Interviewer: The target is the NH(3)-dependent NAD(+) synthetase, nadE, from Coprothermobacter proteolyticus: MNTAMEETQRIEQFLRKALVSERKHGYLIGVSGGLDSAVVLKLLVQAVGKENVLGLILPDRDTEKKSTTLARSLLEQEKVPYKVISMTPLLRHLGVYKDMPLFLLPTRGLKESIVRRFYNDYTKKLNKPVFFAQWEEPPTQLPYFYEGIAYYRIKHRVRMATLYYYAEKNDYLLVGCTNLSERLIGFYVKYGDDVCDVAPIAHLYKTEVRQLSEYLSVPEDIRNRPPSPDLIPGITDEYSLGINYETLDQILAGLEEGKTAEDLKQLFPADIVELVINQVKFTQKLEGKPYMLKRA

The starting binder is a 124-residue nanobody: DVQLVESGGGLVQPGGSLRLSCAASGFNFDMYAVGWFRQAPGKEREFIGAISFTGHETYYAVSEKGRFTISRDNSKNTLYLQMNSLRPEDTAVYYCAAQEGWYDLEDSSEFRYWGQGTLVTVSS

Backbone model:
């Protein structure tokens, strides 16, 4: 990554050029109260002005209240107009909340405990973190495994649909907040949070986004939060991955620099290196288009 | 049980001042932007101004700039409207309203909760 100043200027120019090229009036952004969307929001305001940015906060029943509070505070600090639109009625109408009977548990703390118990049991039976297991082998004997996958993924897809509706209503481009670490290991939902018109931080590792957040003066209470999709009670990024981002990004950066698996295993646990390398290869094959026949 | 209850309306002479209050209950008042609208007999509801959930941002209709001041006290769950230099044209029912967000504030359809209103009459 260039210096934070140089990289900021590069991204701002990219954002301005995209508006002109697409003949759009501004950007729509989903603001989660997390680091990545905060960095992108700051970049948008500096690039195109607060009056040309519209924020959406899209909570559901399982969203932590702190996430919504932080998102609102940031948008007000940046003087960006925003709406809060609950996804809960849509998800309830689709029956999503019935597939995971968390509604039977009276507190968020109890929901988190039960969810973590299921994740730990799956990790033991699959002999790897649940995120990695979902891509390789369908476990036919694990209760709620596919319901859990569907539960998690539909929330991203409903968010995507809602974001595009408001982007098109305003003649705005939808900006995405996926970073390079997430892209390389497939830590996104296909046809969900990976879908956007413009992806201004897709070339930056998570740790580089964190460096940029300091330069951009993103509030400390956002910068210090553990990364989380905030879709399932108790599940953070690093909990789902079983790897912290510092280790993940060092392995990914080593691969970019041409280091071999053997080189990386001298610096990091061999099983972690193998998980990451195999996931990167798998994600390259999975990268998103429908299979299509060539015209005869 | 969501309630917004306006008070402080009444009869006032032209050039006078009046302070309206709006007491909120049954929802998280400090998480909502709140504002004032008014409706004169036979006219459409008119936006006056709004204040953000923290109280740090205010937005006023162009026509009302300078005469009216909006404030809030989150510890009391109360919104205020200070009206000065009142004119007969200010005669209307005054409503408080709440929005979850900070968006398109002049559009009354973007506000989720509404009070019943308080009548202000500026007697000529």
């Amino acid at each position: 990554m260039n210096t934070a100043m140089e990289e900021t200027q590069r991204i701002e120019q990219f954002l301005r050029k995209a508006l002109v090229s697409e003949r759009k009036h501004g950007y729509l952004i989903g603001v989660s109260g997390g680091l990545d969307s905060a960095v992108v929001l700051k970049l948008l305001v500096q690039a195109v002005g607060k009056e040309n940015v519209l924020g959406l906060i899209l909570p559901d029943r399982d969203t932590e209240k702190k996430s919504t509070t932080l998102a609102r505070s940031l948008l007000e600090q940046e003087k960006v107009p925003y709406k809060v639109i609950s996804m809960t009625p849509l998800l309830r109408h689709l029956g999503v909340y019935k597939d995971m009977p968390l509604f039977l548990l009276p507190t968020r703390g109890l929901k988190e405990s039960i969810v973590r118990r299921f994740y730990n049991d799956y990790t033991k039976k699959l002999n790897k973190p649940v995120f990695f297991a979902q891509w390789e082998e369908p476990p036919t004997q694990l209760p709620y495994f596919y319901e859990g996958i569907a539960y998690y993924r539909i929330k991203h897809r409903v968010r995507m649909a809602t974001l595009y509706y408001y982007a098109e209503k305003n003649d705005y481009l939808l900006v995405g907040c996926t970073n390079l670490s997430e892209r390389l290991i497939g830590f996104y939902v296909k046809y969900g949070d990976d879908v956007c018109d413009v992806a201004p931080i897709a070339h930056l590792y998570k740790t580089e986004v964190r460096q940029l957040s300091e330069y951009l003066s993103v509030p400390e209470d956002i910068r210090n939060r553990p990364p989380s999709p905030d879709l399932i009670p108790g599940i953070t990024d690093e909990y789902s991955l079983g790897i912290n981002y510092e280790t993940l990004d060092q392995i990914l950066a080593g691969l970019e620099e041409g280091k071999t698996a053997e080189d990386l295993k001298q610096l990091f646990p061999a099983d972690i290196v193998e998980l990451v390398i195999n996931q990167v290869k798998f994600t390259q094959k999975l990268e998103g288009k429908p299979y299509m026949l060539k015209r005869a | 049980d969501v309630q917004l209850v306006e008070s402080g309306g009444g009869l006032v002479q032209p050039g006078g001042s009046l302070r309206l209050s709006c007491a909120a209950s049954g929802f998280n008042f400090d998480m909502y932007a709140v504002g004032w609208f008014r409706q004169a007999p036979g006219k459409e509801r008119e936006f006056i101004g709004a204040i953000s959930f923290t109280g740090h941002e205010t937005y006023y209709a162009v026509s009302e700039k300078g005469r009216f001041t909006i404030s809030r006290d989150n510890s009391k769950n109360t919104l205020y409207l200070q009206m000065n230099s009142l004119r007969p044209e200010d005669t209307a029912v005054y409503y408080c309203a709440a929005q979850e967000g900070w968006y398109d504030l002049e559009d009354s359809s973007e506000f989720r909760y509404w009070g019943q209103g308080t009548l202000v009459t500026v007697s000529s």

How does it sit on the target?

Designer: It has no reliably predicted placement. Every structure and effect on binding here comes from a model, with no assay behind it. Residues are numbered sequentially along each chain, without an antibody scheme. Each step mutates the best design so far, which we call the reference.

Interviewer: Would T54N, in the binder's CDR2, leave it binding any differently?

Designer: No, essentially no differently, as predicted. N54 grazes target S73 and E76, but with the starting placement uncertain, there are no old contacts to compare. The start remains the reference.

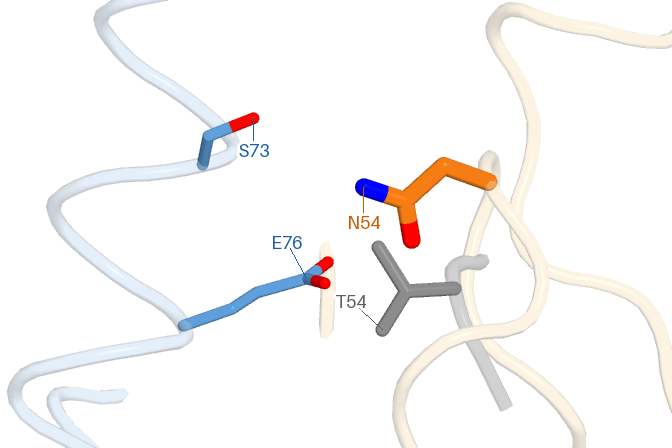
T54N beside target S73 and E76, with the old side chain gray, the new one orange and target residues blue. Dashes in these pictures mark polar contacts in a single prediction; the description keeps to bonds found in a majority of the models.

Interviewer: Is S52N, also in CDR2, worse at binding than the reference?

Designer: Yes, it is predicted to be worse. Neither version docks convincingly, so contacts cannot say why. S52 stays.

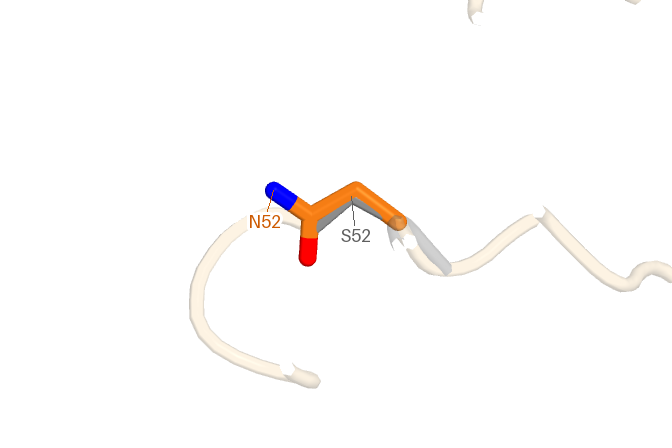
S52N, with the old binder overlaid on the new pose and no target residue near enough to draw.

Interviewer: Can the T54V variant out-bind the reference?

Designer: No, it falls short in the prediction and is dropped. Valine replaces threonine's hydroxyl with a methyl, so polarity may matter here, though neither placement is reliable enough to show it.

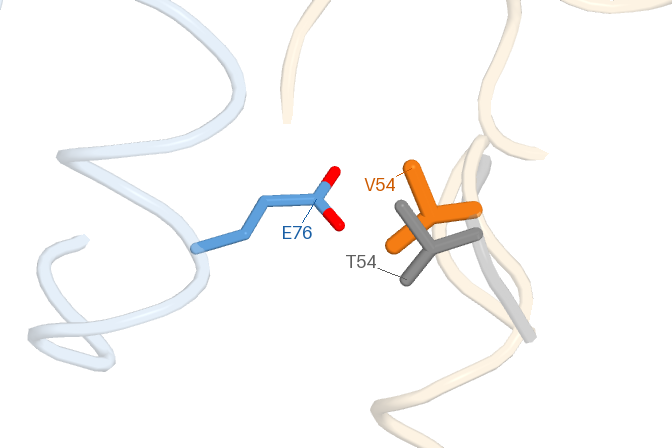
T54V with target E76.

Interviewer: Does T54S make the association less stable?

Designer: No, the modelled association becomes more stable. The binder now has a credible placement, with S54 hydrogen-bonding to E76 on a target helix. Serine keeps threonine's hydroxyl without its methyl. Since asparagine ties and valine loses, I infer that a small, unhindered hydroxyl fits best. T54S joins the reference.

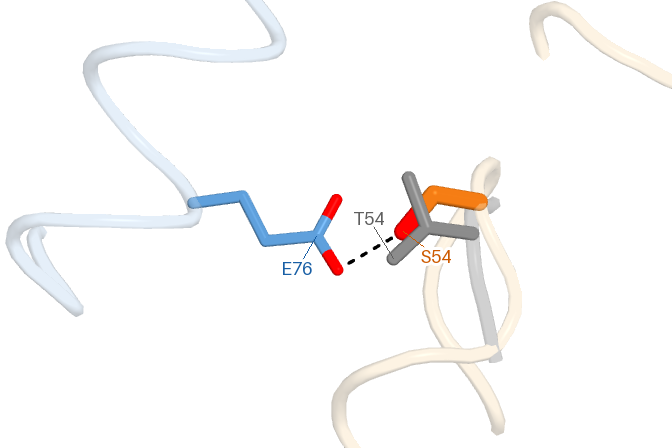
T54S with target E76.

Interviewer: What would you expect from S52T?

Designer: Expect much weaker binding. In the reference, S52 also hydrogen-bonds to target E76, whereas the threonine variant has no dependable placement. The added methyl may crowd a tight spot. S52 is kept.

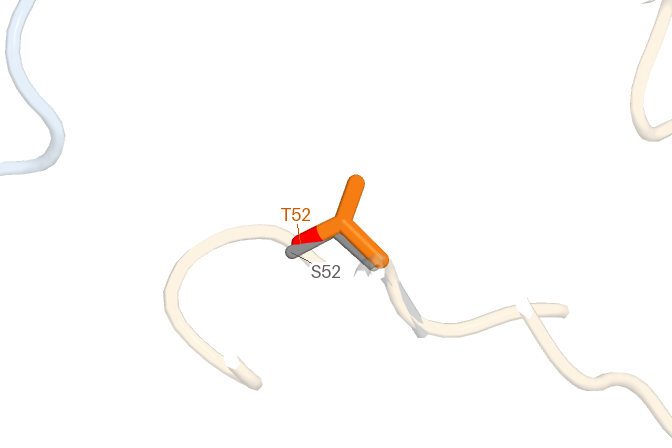
S52T, with the old binder overlaid on the new pose and no target residue within drawing range.

Interviewer: Is the E100Y variant, changed in CDR3, a weaker or stronger partner?

Designer: Far weaker, it appears from the prediction. Binder E100 forms a salt bridge with R72 on the target helix and rests against V84 on a target strand. Tyrosine lacks that negative charge, which may be why the placement becomes uncertain. E100 stays.

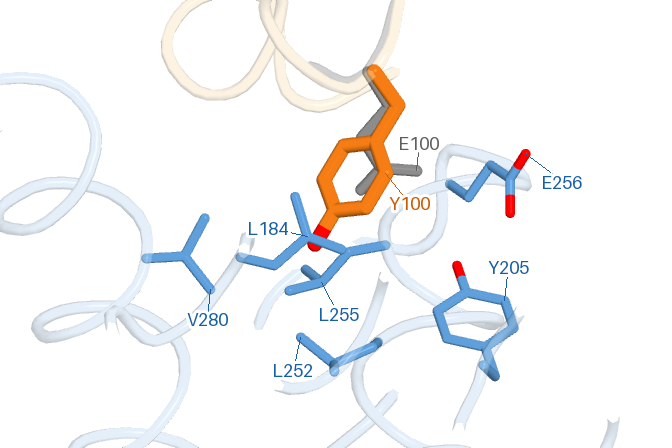
E100Y, with the old binder overlaid on the new pose, among target L184, Y205, L252, L255, E256 and V280.

Interviewer: Would H56D, in CDR2, change how the binder holds the target?

Designer: Yes, it is predicted to bind far more weakly. H56 only brushes target E76, yet with aspartate the binder finds no clear position. So light a contact explains little, though repulsion between the two acids is plausible. We keep H56.

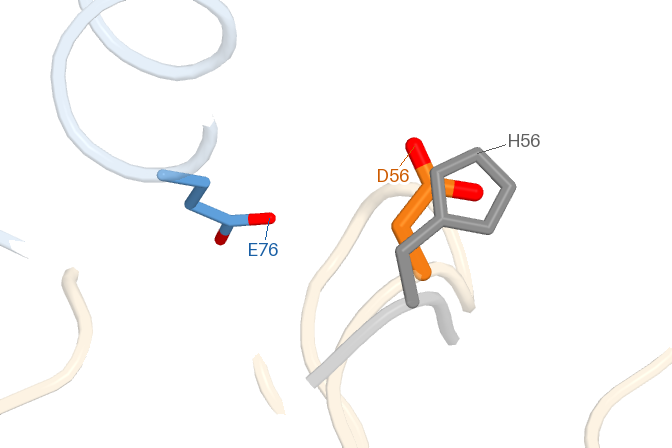
H56D with target E76.

Interviewer: Is M31E, in CDR1, worse at binding than the reference?

Designer: No, it is predicted to be better. M31 lies against target R72 and hydrogen-bonds to it through the binder's backbone. E31 keeps both contacts and adds a salt bridge to K65, in a helical part of the target. That charge pair probably explains the gain, and M31E is carried forward with T54S.

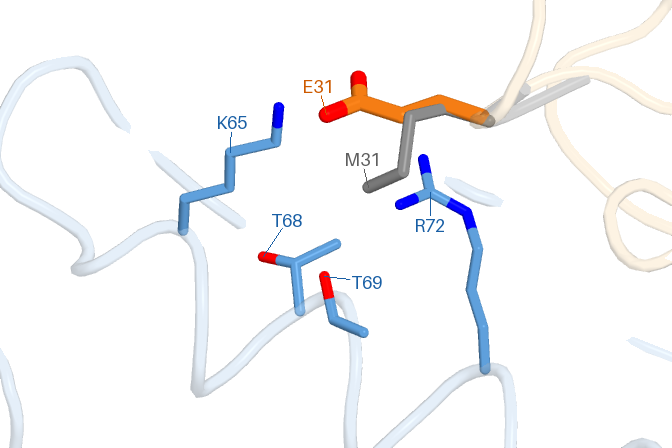
M31E with target K65, T68, T69 and R72.

Interviewer: Can F53E, in CDR2, out-bind that reference?

Designer: No, its computed binding falls far short. The F53 ring rests on target R72 and E76, while the glutamate variant cannot be placed with confidence. Losing the ring and bringing an acid near E76 could both contribute. The reference stands.

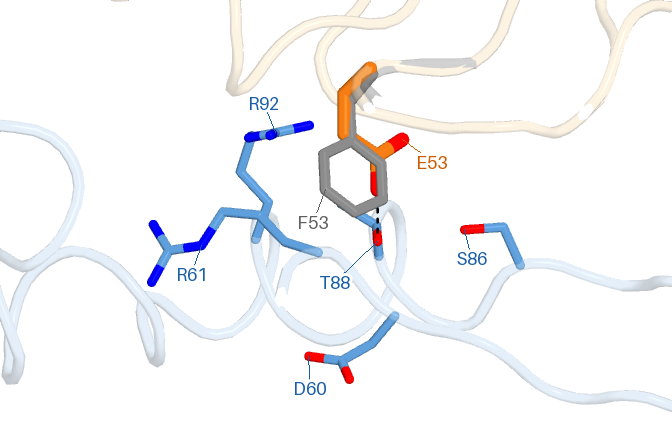
F53E, with the old binder overlaid on the new pose, near target D60, R61, S86, T88 and R92.

Interviewer: Does F53Y/E57S, both in CDR2, make the association less stable?

Designer: No, it becomes more stable in the model. Y53 preserves the ring's packing against target R72 and E76, and adds hydrogen bonds to E76 and the backbone of S73. Binder E57 lies against E76 and forms a salt bridge with target K79, whereas S57 only skims E76. Tyrosine's hydroxyl may help, as may removing an acid beside E76, but this step cannot separate them. Both enter the reference.

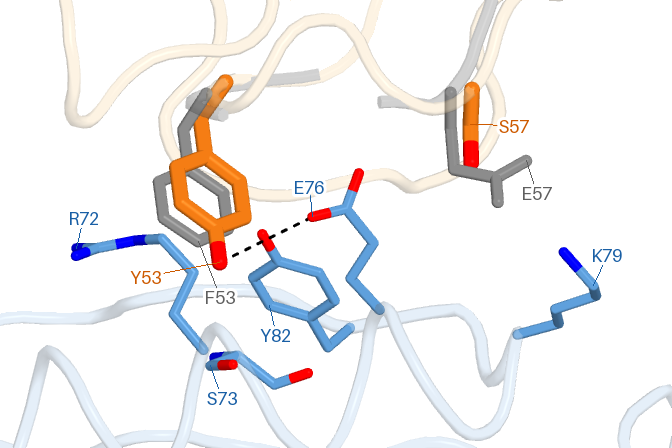
F53Y/E57S with target R72, S73, E76, K79 and Y82.

Interviewer: What would you expect if E100I were applied?

Designer: Expect far weaker binding. Isoleucine still touches target V84, but E100's salt bridge with R72 and its backbone-to-backbone hydrogen bond with V84 disappear. Binder Y53 also loses its bond to E76. Together with E100Y, this suggests that hydrophobic bulk cannot stand in for the charge. E100 remains.

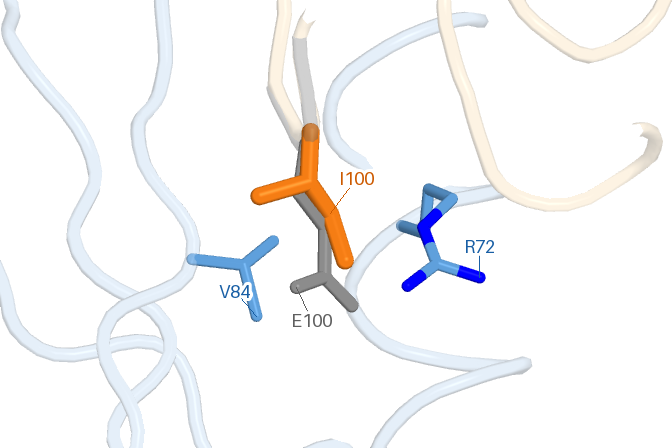
E100I with target R72 and V84.

Interviewer: Is the E31M/S57E variant a weaker or stronger partner?

Designer: Much weaker, by the prediction, so it is set aside. Both mutations restore starting residues. M31 still contacts target R72 but gives up the K65 salt bridge. E57 presses against target E76 and K79 without a salt bridge, and Y53 loses its bond to E76. The missing charge pair and the returning acid may share the blame.

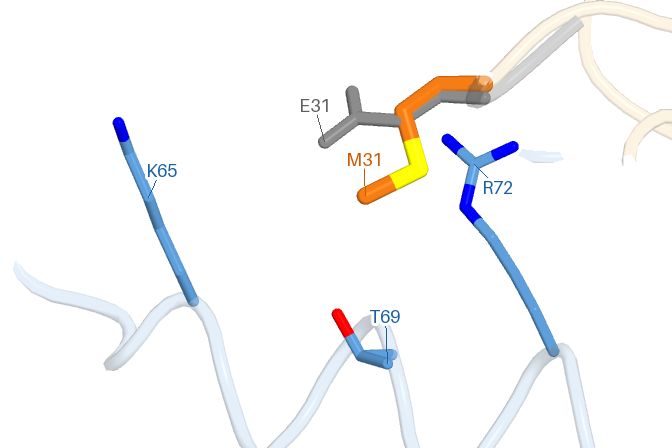
E31M with target K65, T69 and R72.

Interviewer: Would E31D/S52N bind any differently from the reference?

Designer: Yes, more weakly, the model predicts. The shorter D31 forms its salt bridge with target R72 instead of K65. N52 keeps a hydrogen bond to E76 and packs against it, but binder Y53 loses its bonds to S73 and E76, and S54 its bond to E76. Asparagine may disturb its neighbours, consistent with S52N alone faring worse earlier, though D31's share is unknown. Neither is kept.

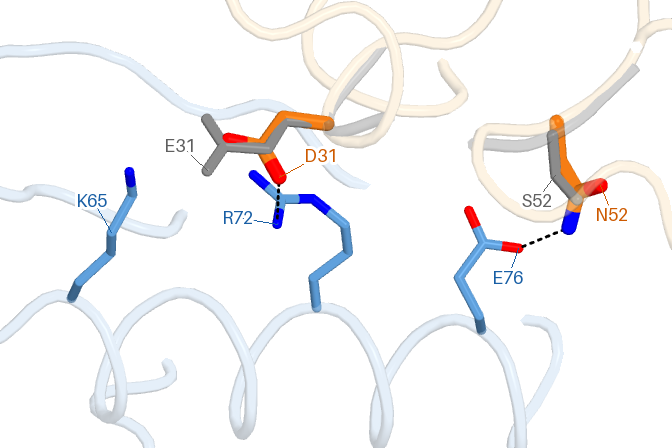
E31D/S52N with target K65, R72 and E76.

Interviewer: Is the S57Y variant worse at binding?

Designer: No, it is predicted to be about equivalent. Where serine hardly reaches target E76, tyrosine lies against both E76 and K79, but Y53's bond to E76 is lost. The changes may offset each other, and S57 stays.

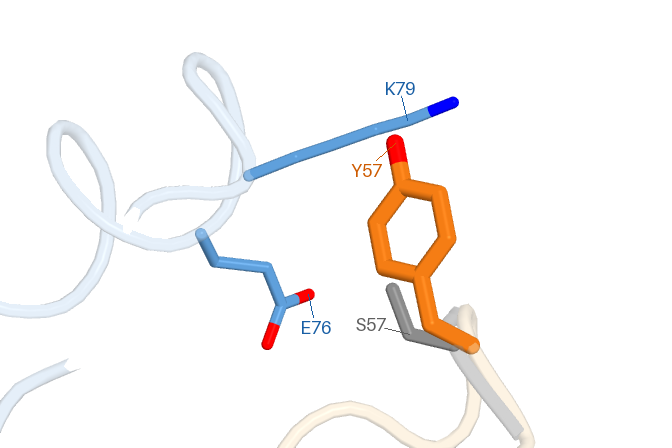
S57Y with target E76 and K79.

Interviewer: Which design comes out best overall?

Designer: The one carrying M31E/F53Y/T54S/E57S: DVQLVESGGGLVQPGGSLRLSCAASGFNFDEYAVGWFRQAPGKEREFIGAISYSGHSTYYAVSEKGRFTISRDNSKNTLYLQMNSLRPEDTAVYYCAAQEGWYDLEDSSEFRYWGQGTLVTVSS

It is predicted to bind far better than the start, with moderate confidence in its modelled interface.

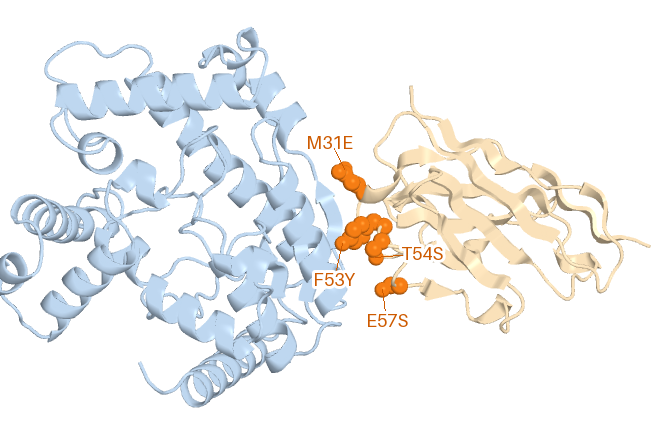
The whole final complex, with the target pale blue, the binder pale orange and the M31E/F53Y/T54S/E57S side chains as orange spheres.

Interviewer: What does this target want from a binder?

Designer: The predictions favor glutamates at binder positions 31 and 100, pairing with target K65 and R72. Around target E76 they favor neutral hydrogen-bond donors: small serines at 52 and 54, and at 53 a tyrosine that also supplies a ring for packing, though its gain comes jointly with E57S. Position 57 accepts serine or tyrosine.

CDR3 supplies further contacts that these steps leave untested. Binder W102 packs against target Y82 and pairs with its backbone. Binder Y103 rests on target L54 and K83 and hydrogen-bonds to N170, while binder E110 forms a salt bridge with K83.

The predictions disfavor acids at 53 or 56, threonine or asparagine at 52, threonine or valine in place of serine at 54, and trading the charge at 100 for bulk.